The target, a bacterial response regulator: MSSRILVVDDEPLILSSIERALERVGYDVVTVSDRKGFFSAMDGGGFSLVILDLHLNDLSMEEIISATKEKSPEAGFLVISGSDSVDDLPYIQKPFMIKELRARVKEILNERS

The starting binder, a nanobody: QVQLVESGGGLVQAGGSLRLSCAASGRTSSIDFFGWFRQAPGKERESVAAIDWIKGSTHYADSVKGRFTISRDNSKNTVYLQMNSLKPEDTAVYYCAAAEEFAFVSAKNYDYWGQGTQVTVSS

Predicted complex (target, then binder):
């Protein structure tokens, strides 16, 4: 059973990069770039991890967390940040290397299994 | 091994246009992303534009949005940077770069680099 990961970011190049990096190591990846896409994908549920690098004004981190806890309650979170840590959530700081992303994702998923 | 060769640089007056080309050769089938970077004297190399070679998705630095366009020609293994409405602050050496797996905006994420082509914008 492969882990299903949702990636939320408004930058298409970042979405492509993360999707490809994680699919190549066996994850099932869904990418969304806006509010409509996020709620549509989350309505189906079944995610093990939600990765956030959100610059959209129409979708807040609190909304993402709340909807995820309702529809995919077992999902963990990973925040991609250009700054220091984000309150109480695991994060990865930009810029990062592909091996850092893969290692952090594996760590979070193993902690929750 | 991948080789990248830039061309199209030169001297242009402010408000003018230039088109840079980056011809890729060698084992190019492993390349997923191409980017343009620039470096002005005394400054760090900075991202200008990037393209997902497979999907065509693009990214631009804020300072060039609406003025520069990155594009590709798959039949020629060539990436272009169309630079319009040039300003003196665009003066720099422009580098083409390529990445096998991951193209975040940092130069650290790019595996192969060209020699660079000078662009000089006079006022």
């Amino acid at each position: 059973m492969s882990s299903r990961i949702l990636v939320v970011d408004d930058e298409p190049l970042i979405l492509s990069s993360i999707e490809r990096a994680l699919e190549r190591v066996g994850y099932d990846v869904v990418t969304v770039s806006d509010r409509k896409g996020f709620f549509s994908a989350m309505d189906g549920g079944g995610f093990s991890l939600v990765i956030l690098d959100l610059h959209l004004n129409d979708l807040s981190m609190e909304e993402i967390i709340s909807a995820t806890k309702e529809k995919s309650p077992e999902a963990g979170f990973l925040v991609i940040s250009g700054s220091d840590s984000v309150d109480d959530l695991p994060y990865i700081q930009k810029p990062f290397m592909i091996k850092e992303l893969r290692a952090r994702v594996k760590e979070i998923l193993n902690e929750r299994s | 091994q991948v080789q990248l060769v830039e061309s199209g640089g030169g001297l242009v007056q402010a408000g003018g246009s230039l088109r840079l080309s980056c011809a890729a050769s060698g084992r190019t089938s492993s390349i997923d992303f191409f980017g343009w970077f620039r470096q002005a004297p005394g400054k760090e190399r900075e991202s200008v534009a990037a393209i997902d070679w497979i999907k065509g998705s693009t990214h631009y630095a804020d300072s060039v949005k609406g003025r520069f366009t990155i594009s590709r020609d798959n039949s020629k293994n060539t990436v272009y940077l169309q630079m319009n409405s040039l300003k003196p602050e665009d003066t720099a050496v422009y580098y083409c770069a390529a990445a096998e797996e991951f193209a975040f905006v940092s130069a650290k994420n790019y595996d192969y680099w060209g020699q660079g082509t000078q662009v000089t914008v006079s006022s």

The site lay on the target's helical residues from P12 to R24, together with I98, R102 and the loop residues E11, F96 and M97. It offered a hydrophobic patch around L13, I14, F96 and I98, bordered by the positive charges of R20, R24 and R102. Numbering runs sequentially along each chain and follows no antibody scheme. All structures and binding changes here were predicted by a computational model, and none was measured.

The first variant carried F102I in the binder's CDR3, where the phenylalanine had rested against the target's S17, F96 and I98. It ranked worse than the starting design. The model could not place it reliably, perhaps because isoleucine filled the ring's space poorly in this version of the loop.

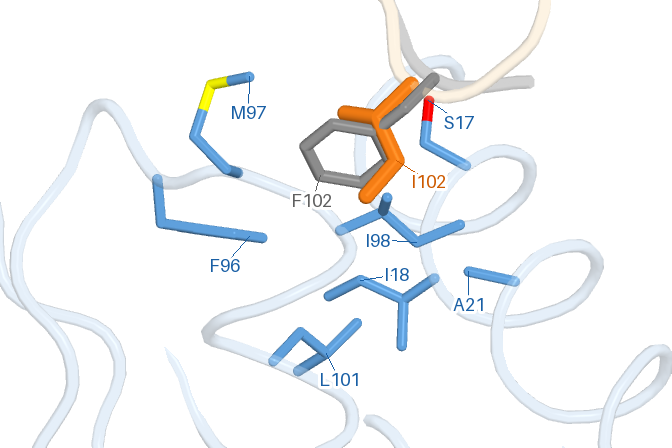
F102I beside target S17, F96, I98 and their neighbours, with the old side chain in gray, the new one in orange and target residues in blue. Throughout, dashed lines are the polar contacts of just the one model drawn; some don't hold up in repeat predictions, and the text doesn't count them.

D32N, in CDR1, changed an aspartate that formed salt bridges with the target's R20 and R24. Predicted binding was sharply reduced, and no dependable pose emerged. Asparagine is nearly the same shape but neutral, so the lost charge was the likely cause.

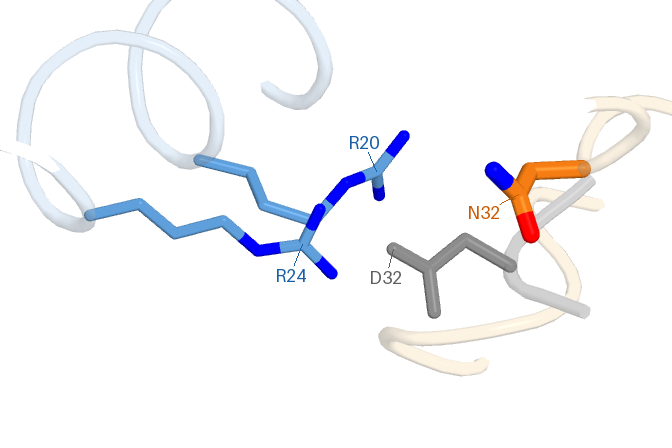
D32N with target R20 and R24.

In CDR2, D52 hydrogen-bonded to target S16 and paired with R20. Swapping it for glutamate, D52E, gave a variant that ranked far worse and had no settled position on the target. The charge was intact, which suggests that an extra methylene put the carboxylate out of register with its partners.

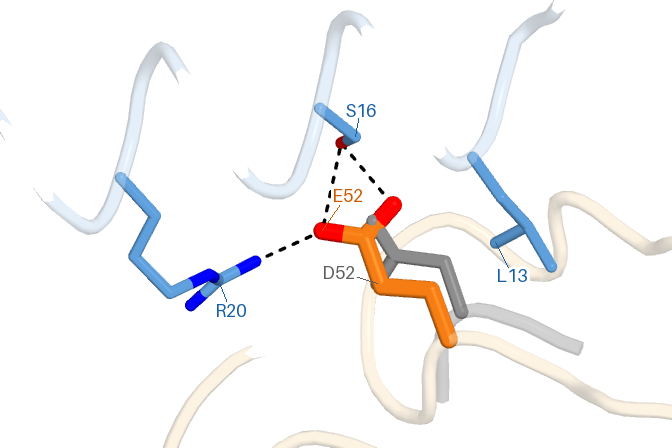
D52E with target L13, S16 and R20.

The binder's N109, in CDR3, hydrogen-bonded to the backbone of target F96. With N109W the nanobody was predicted to bind far worse. Its placement was uncertain, but a bulky indole would plausibly struggle to stand in for a small amide against the main chain.

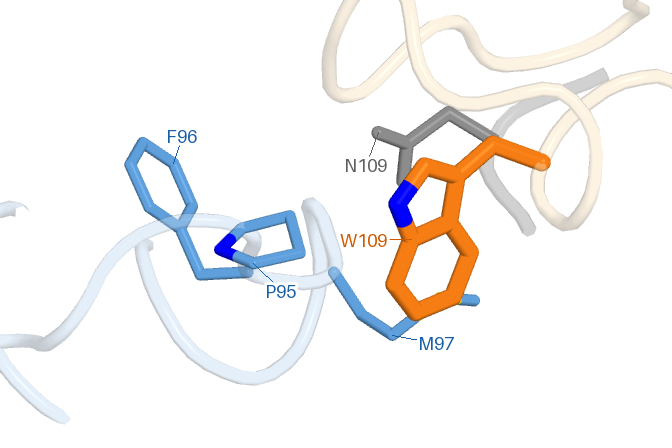
N109W with target P95, F96 and M97.

N109Q changed the same backbone-bonding asparagine to glutamine. This variant ranked better and became the running best. Q109 kept the bond to F96, while the binder's F102 gained contact with target A21, M97 and L101. The longer amide may have let CDR3 settle more snugly without giving up its anchor.

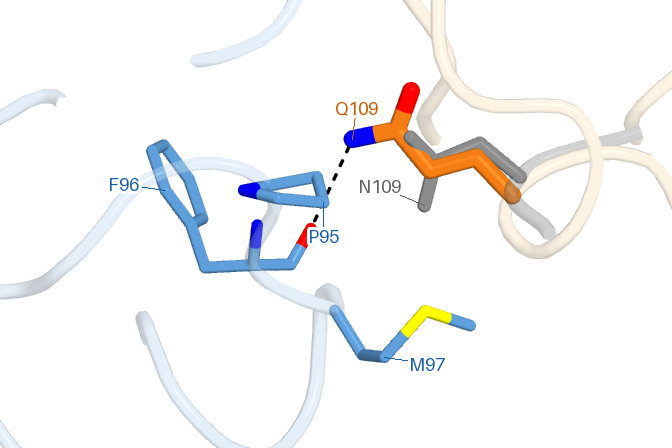
N109Q with target P95, F96 and M97.

Next came I54D with F104N. In the running best, I54 lay against target R20, and F104 against E11, L13 and I14. Predicted binding fell steeply, leaving no trustworthy pose to inspect. Both swaps traded a hydrophobic side chain for a small polar one, and their effects could not be separated.

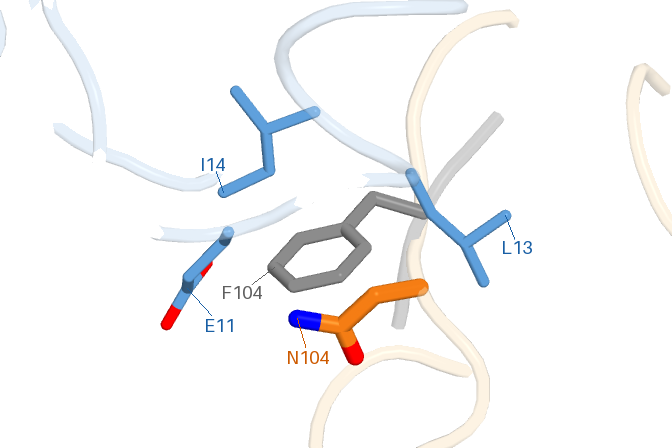
F104N with target E11, L13 and I14.

D32L and F33W together altered CDR1, where D32 engaged the target's R20 and R24 and F33 covered L13 and S17. The pair ranked far worse, and the model found no convincing arrangement. Losing the charge, as in D32N, could have sufficed, so this said little about tryptophan.

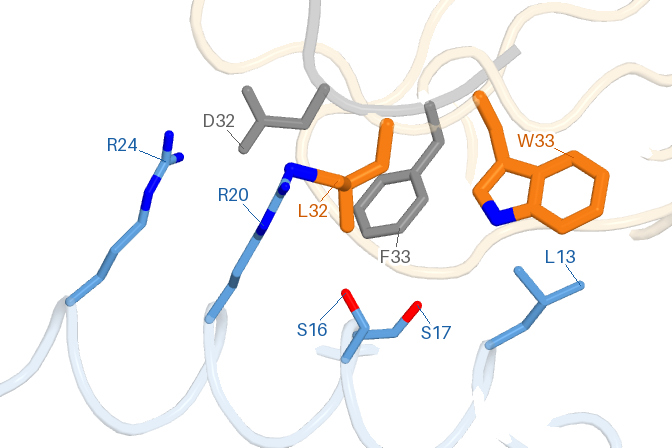
F33W and D32L with target L13, S16, S17, R20 and R24.

Another variant combined D52S, at the aspartate holding target S16 and R20, with Q109R, at the glutamine bonded to the F96 backbone. It was predicted to bind far worse and could not be docked with confidence. Removing an acid and adding a base probably suited this arginine-rich site poorly, though either swap might have dominated.

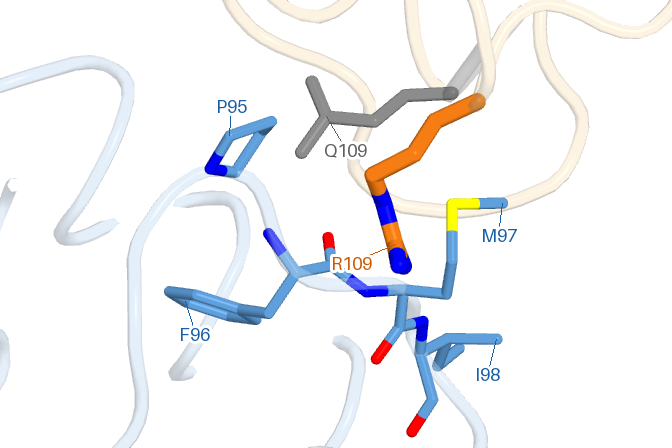
Q109R with target P95, F96, M97 and I98, the variant laid onto the earlier design's pose.

F33L was paired with T58N. F33 sat on target L13 and S17, whereas T58, in CDR2, only grazed E11 and L13. Predicted binding was greatly reduced. L33 kept L13 but lost S17, and N58 merely brushed L13. The binder's H59 also left L13, and its F102 left I18 and A21, although CDR3 made new contacts with target R24, P95 and F96. The smaller side chain at 33 may have unsettled the packing, but T58N could have contributed.

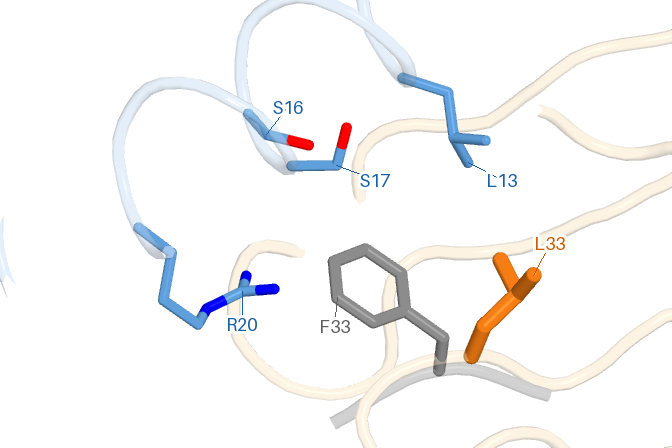
F33L with target L13, S16, S17 and R20.

I51T and F102Y followed. The binder's I51 scarcely reached target L13, while F102 was now nestled among S17, I18, A21, F96, M97, I98 and L101. This variant ranked far worse, with its pose unresolved. Burying a hydroxyl in such greasy surroundings could be costly, and threonine at 51 might also have disturbed the support for CDR2.

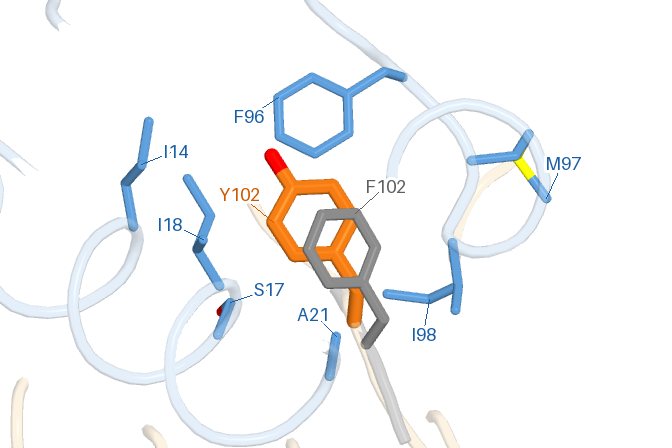
F102Y with target I14, S17, I18, A21, F96, M97 and I98.

D52E was then combined with F104L, changing the partner of target S16 and R20 and the ring lying on E11, L13 and I14. The model predicted far worse binding and gave no reliable complex. Since D52E alone had done much the same, leucine at 104 could not be judged.

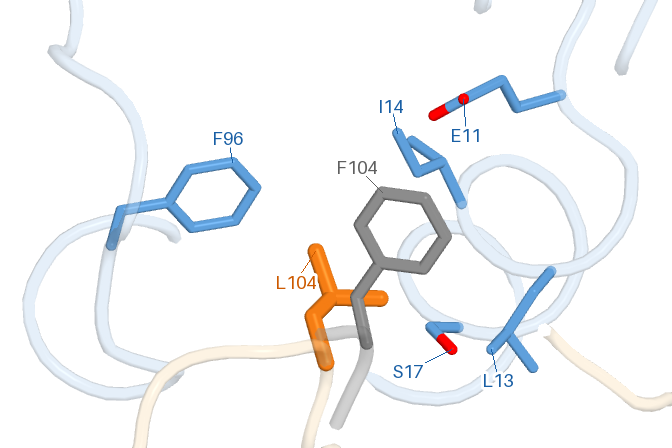
F104L with target E11, L13, I14, S17 and F96.

D32E came with S57Y. D32 bridged the target's R20 and R24, and S57, in CDR2, touched P12 and L13. Predicted binding improved, making this the running best. E32 preserved both salt bridges, and Y57 extended its contact to S16. The binder's F33 also reached R20 and its E101 paired with R24, while its K55 lost a salt bridge to target E19. Retained charge and a broad ring over the helix offered a reasonable explanation, though neither swap was tested alone.

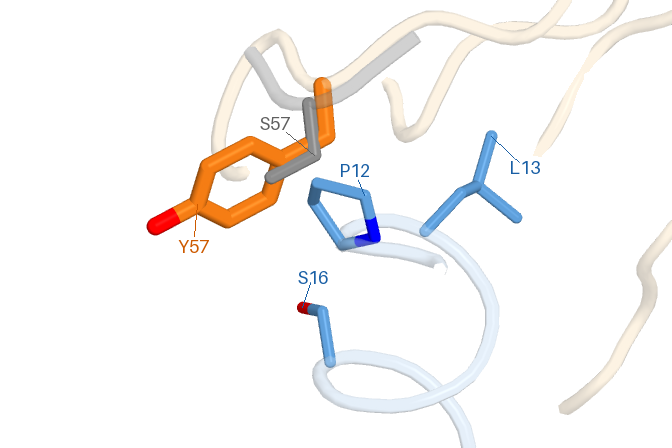
S57Y with target P12, L13 and S16.

E32D, at the glutamate paired with target R20 and R24, was tried alongside K108E. That CDR3 lysine hydrogen-bonded to the backbone of target P95 and lay against P95 and M97. The variant ranked worse. D32 still held both arginines, but E108 only skimmed M97. The binder's K55 regained E19, while its F33 lost R20, E101 lost R24 and F102 lost L101. The missing lysine contacts, the shorter acid or both may have been responsible.

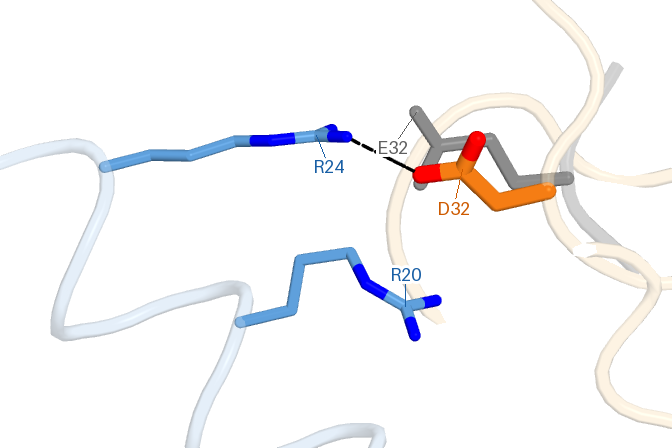
E32D with target R20 and R24.

F33V and D52I replaced the ring on target L13, S17 and R20 and the aspartate bound to S16 and R20. Predicted binding dropped a long way, and the binder's position became uncertain. Valine covers less surface and isoleucine can form neither of the aspartate's polar bonds, so either could account for it.

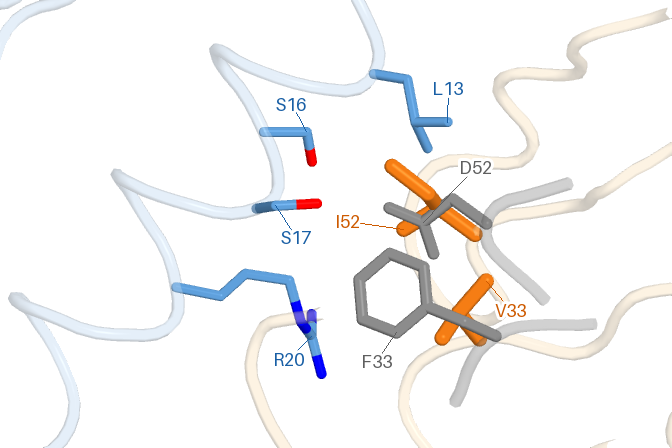
D52I and F33V with target L13, S16, S17 and R20.

F102I was then paired with Y110F. F102 occupied the hollow formed by target S17, I18, A21 and F96 through I98, with L101 alongside, while Y110 had no consistent contact with the target. This variant ranked better and took over as the running best. I102 moved onto L13 and made a backbone hydrogen bond to S17, a bond the binder's A103 gave up as it settled on F96 and I98. F104 shifted from I14 to P95, F33 lost R20, and F110 stayed off the target. CDR3 had apparently repacked. Because F102I alone had ranked worse in the starting design, its effect probably depended on Y110F, the swaps accumulated since, or both.

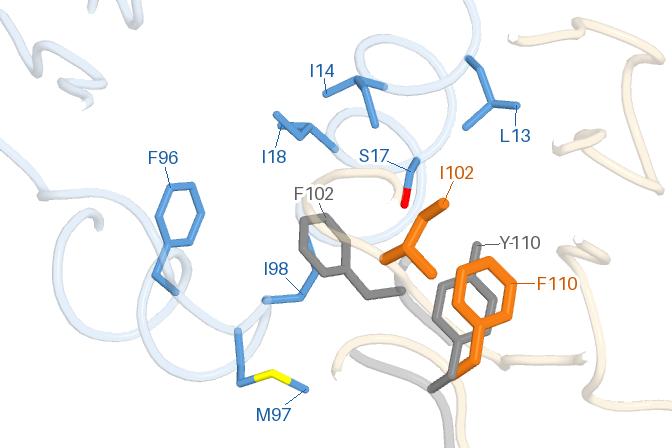
F102I and Y110F with target L13, I14, S17, I18, F96, M97 and I98.

E100R and F104S both fell in CDR3. E100 made no lasting target contact, and F104 now leaned on target P95 and F96. The variant was predicted to bind better and was kept. R100 lay against target R24 despite their like charges, S104 just brushed I14, and the binder's F33 recovered R20. These contacts did not readily explain the gain, though the repacked loop may have had little need for a ring at 104.

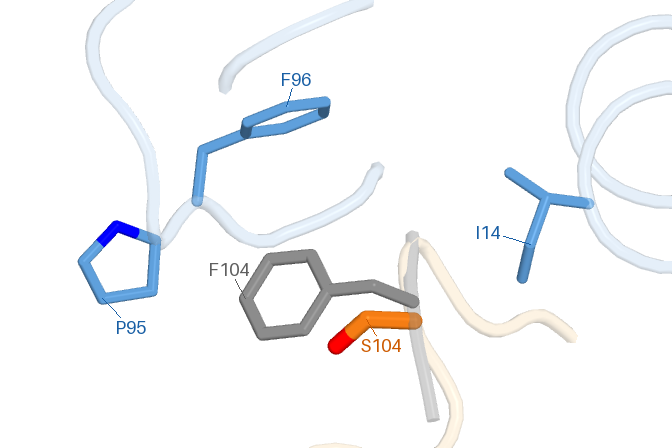
F104S with target I14, P95 and F96.

That variant was the best overall, ranking far better than the start with a confidently predicted interface. It carried D32E, S57Y, E100R, F102I, F104S, N109Q and Y110F.

Its sequence: QVQLVESGGGLVQAGGSLRLSCAASGRTSSIEFFGWFRQAPGKERESVAAIDWIKGYTHYADSVKGRFTISRDNSKNTVYLQMNSLKPEDTAVYYCAAAREIASVSAKQFDYWGQGTQVTVSS

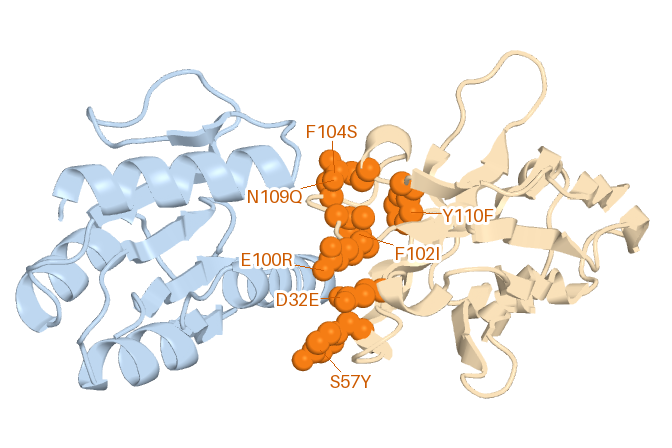
The final complex, with the target in pale blue, the binder in pale orange and side chains that differ from the start as orange spheres.

Taken together, the predictions favored acids facing the target's arginines: aspartate or glutamate at binder position 32 for R20 and R24, specifically aspartate at 52 for S16 and R20, and the retained E101 for R24 and R102. They favored hydrophobic cover over the target's P12 to R20 stretch, supplied by F33, I54 and Y57, and an amide at 109, preferably glutamine, for the F96 backbone. The hydrophobic patch was best met by nonpolar residues at binder positions 102 and 103, with the preferred shape at 102 and the need for a ring at 104 apparently depending on the surrounding sequence. The clearest things to avoid were neutralizing position 32, lengthening D52 and putting tryptophan at 109. Replacing F33, adding a hydroxyl to F102 and reversing the charge of K108 also looked unfavorable, though each was seen only alongside another swap.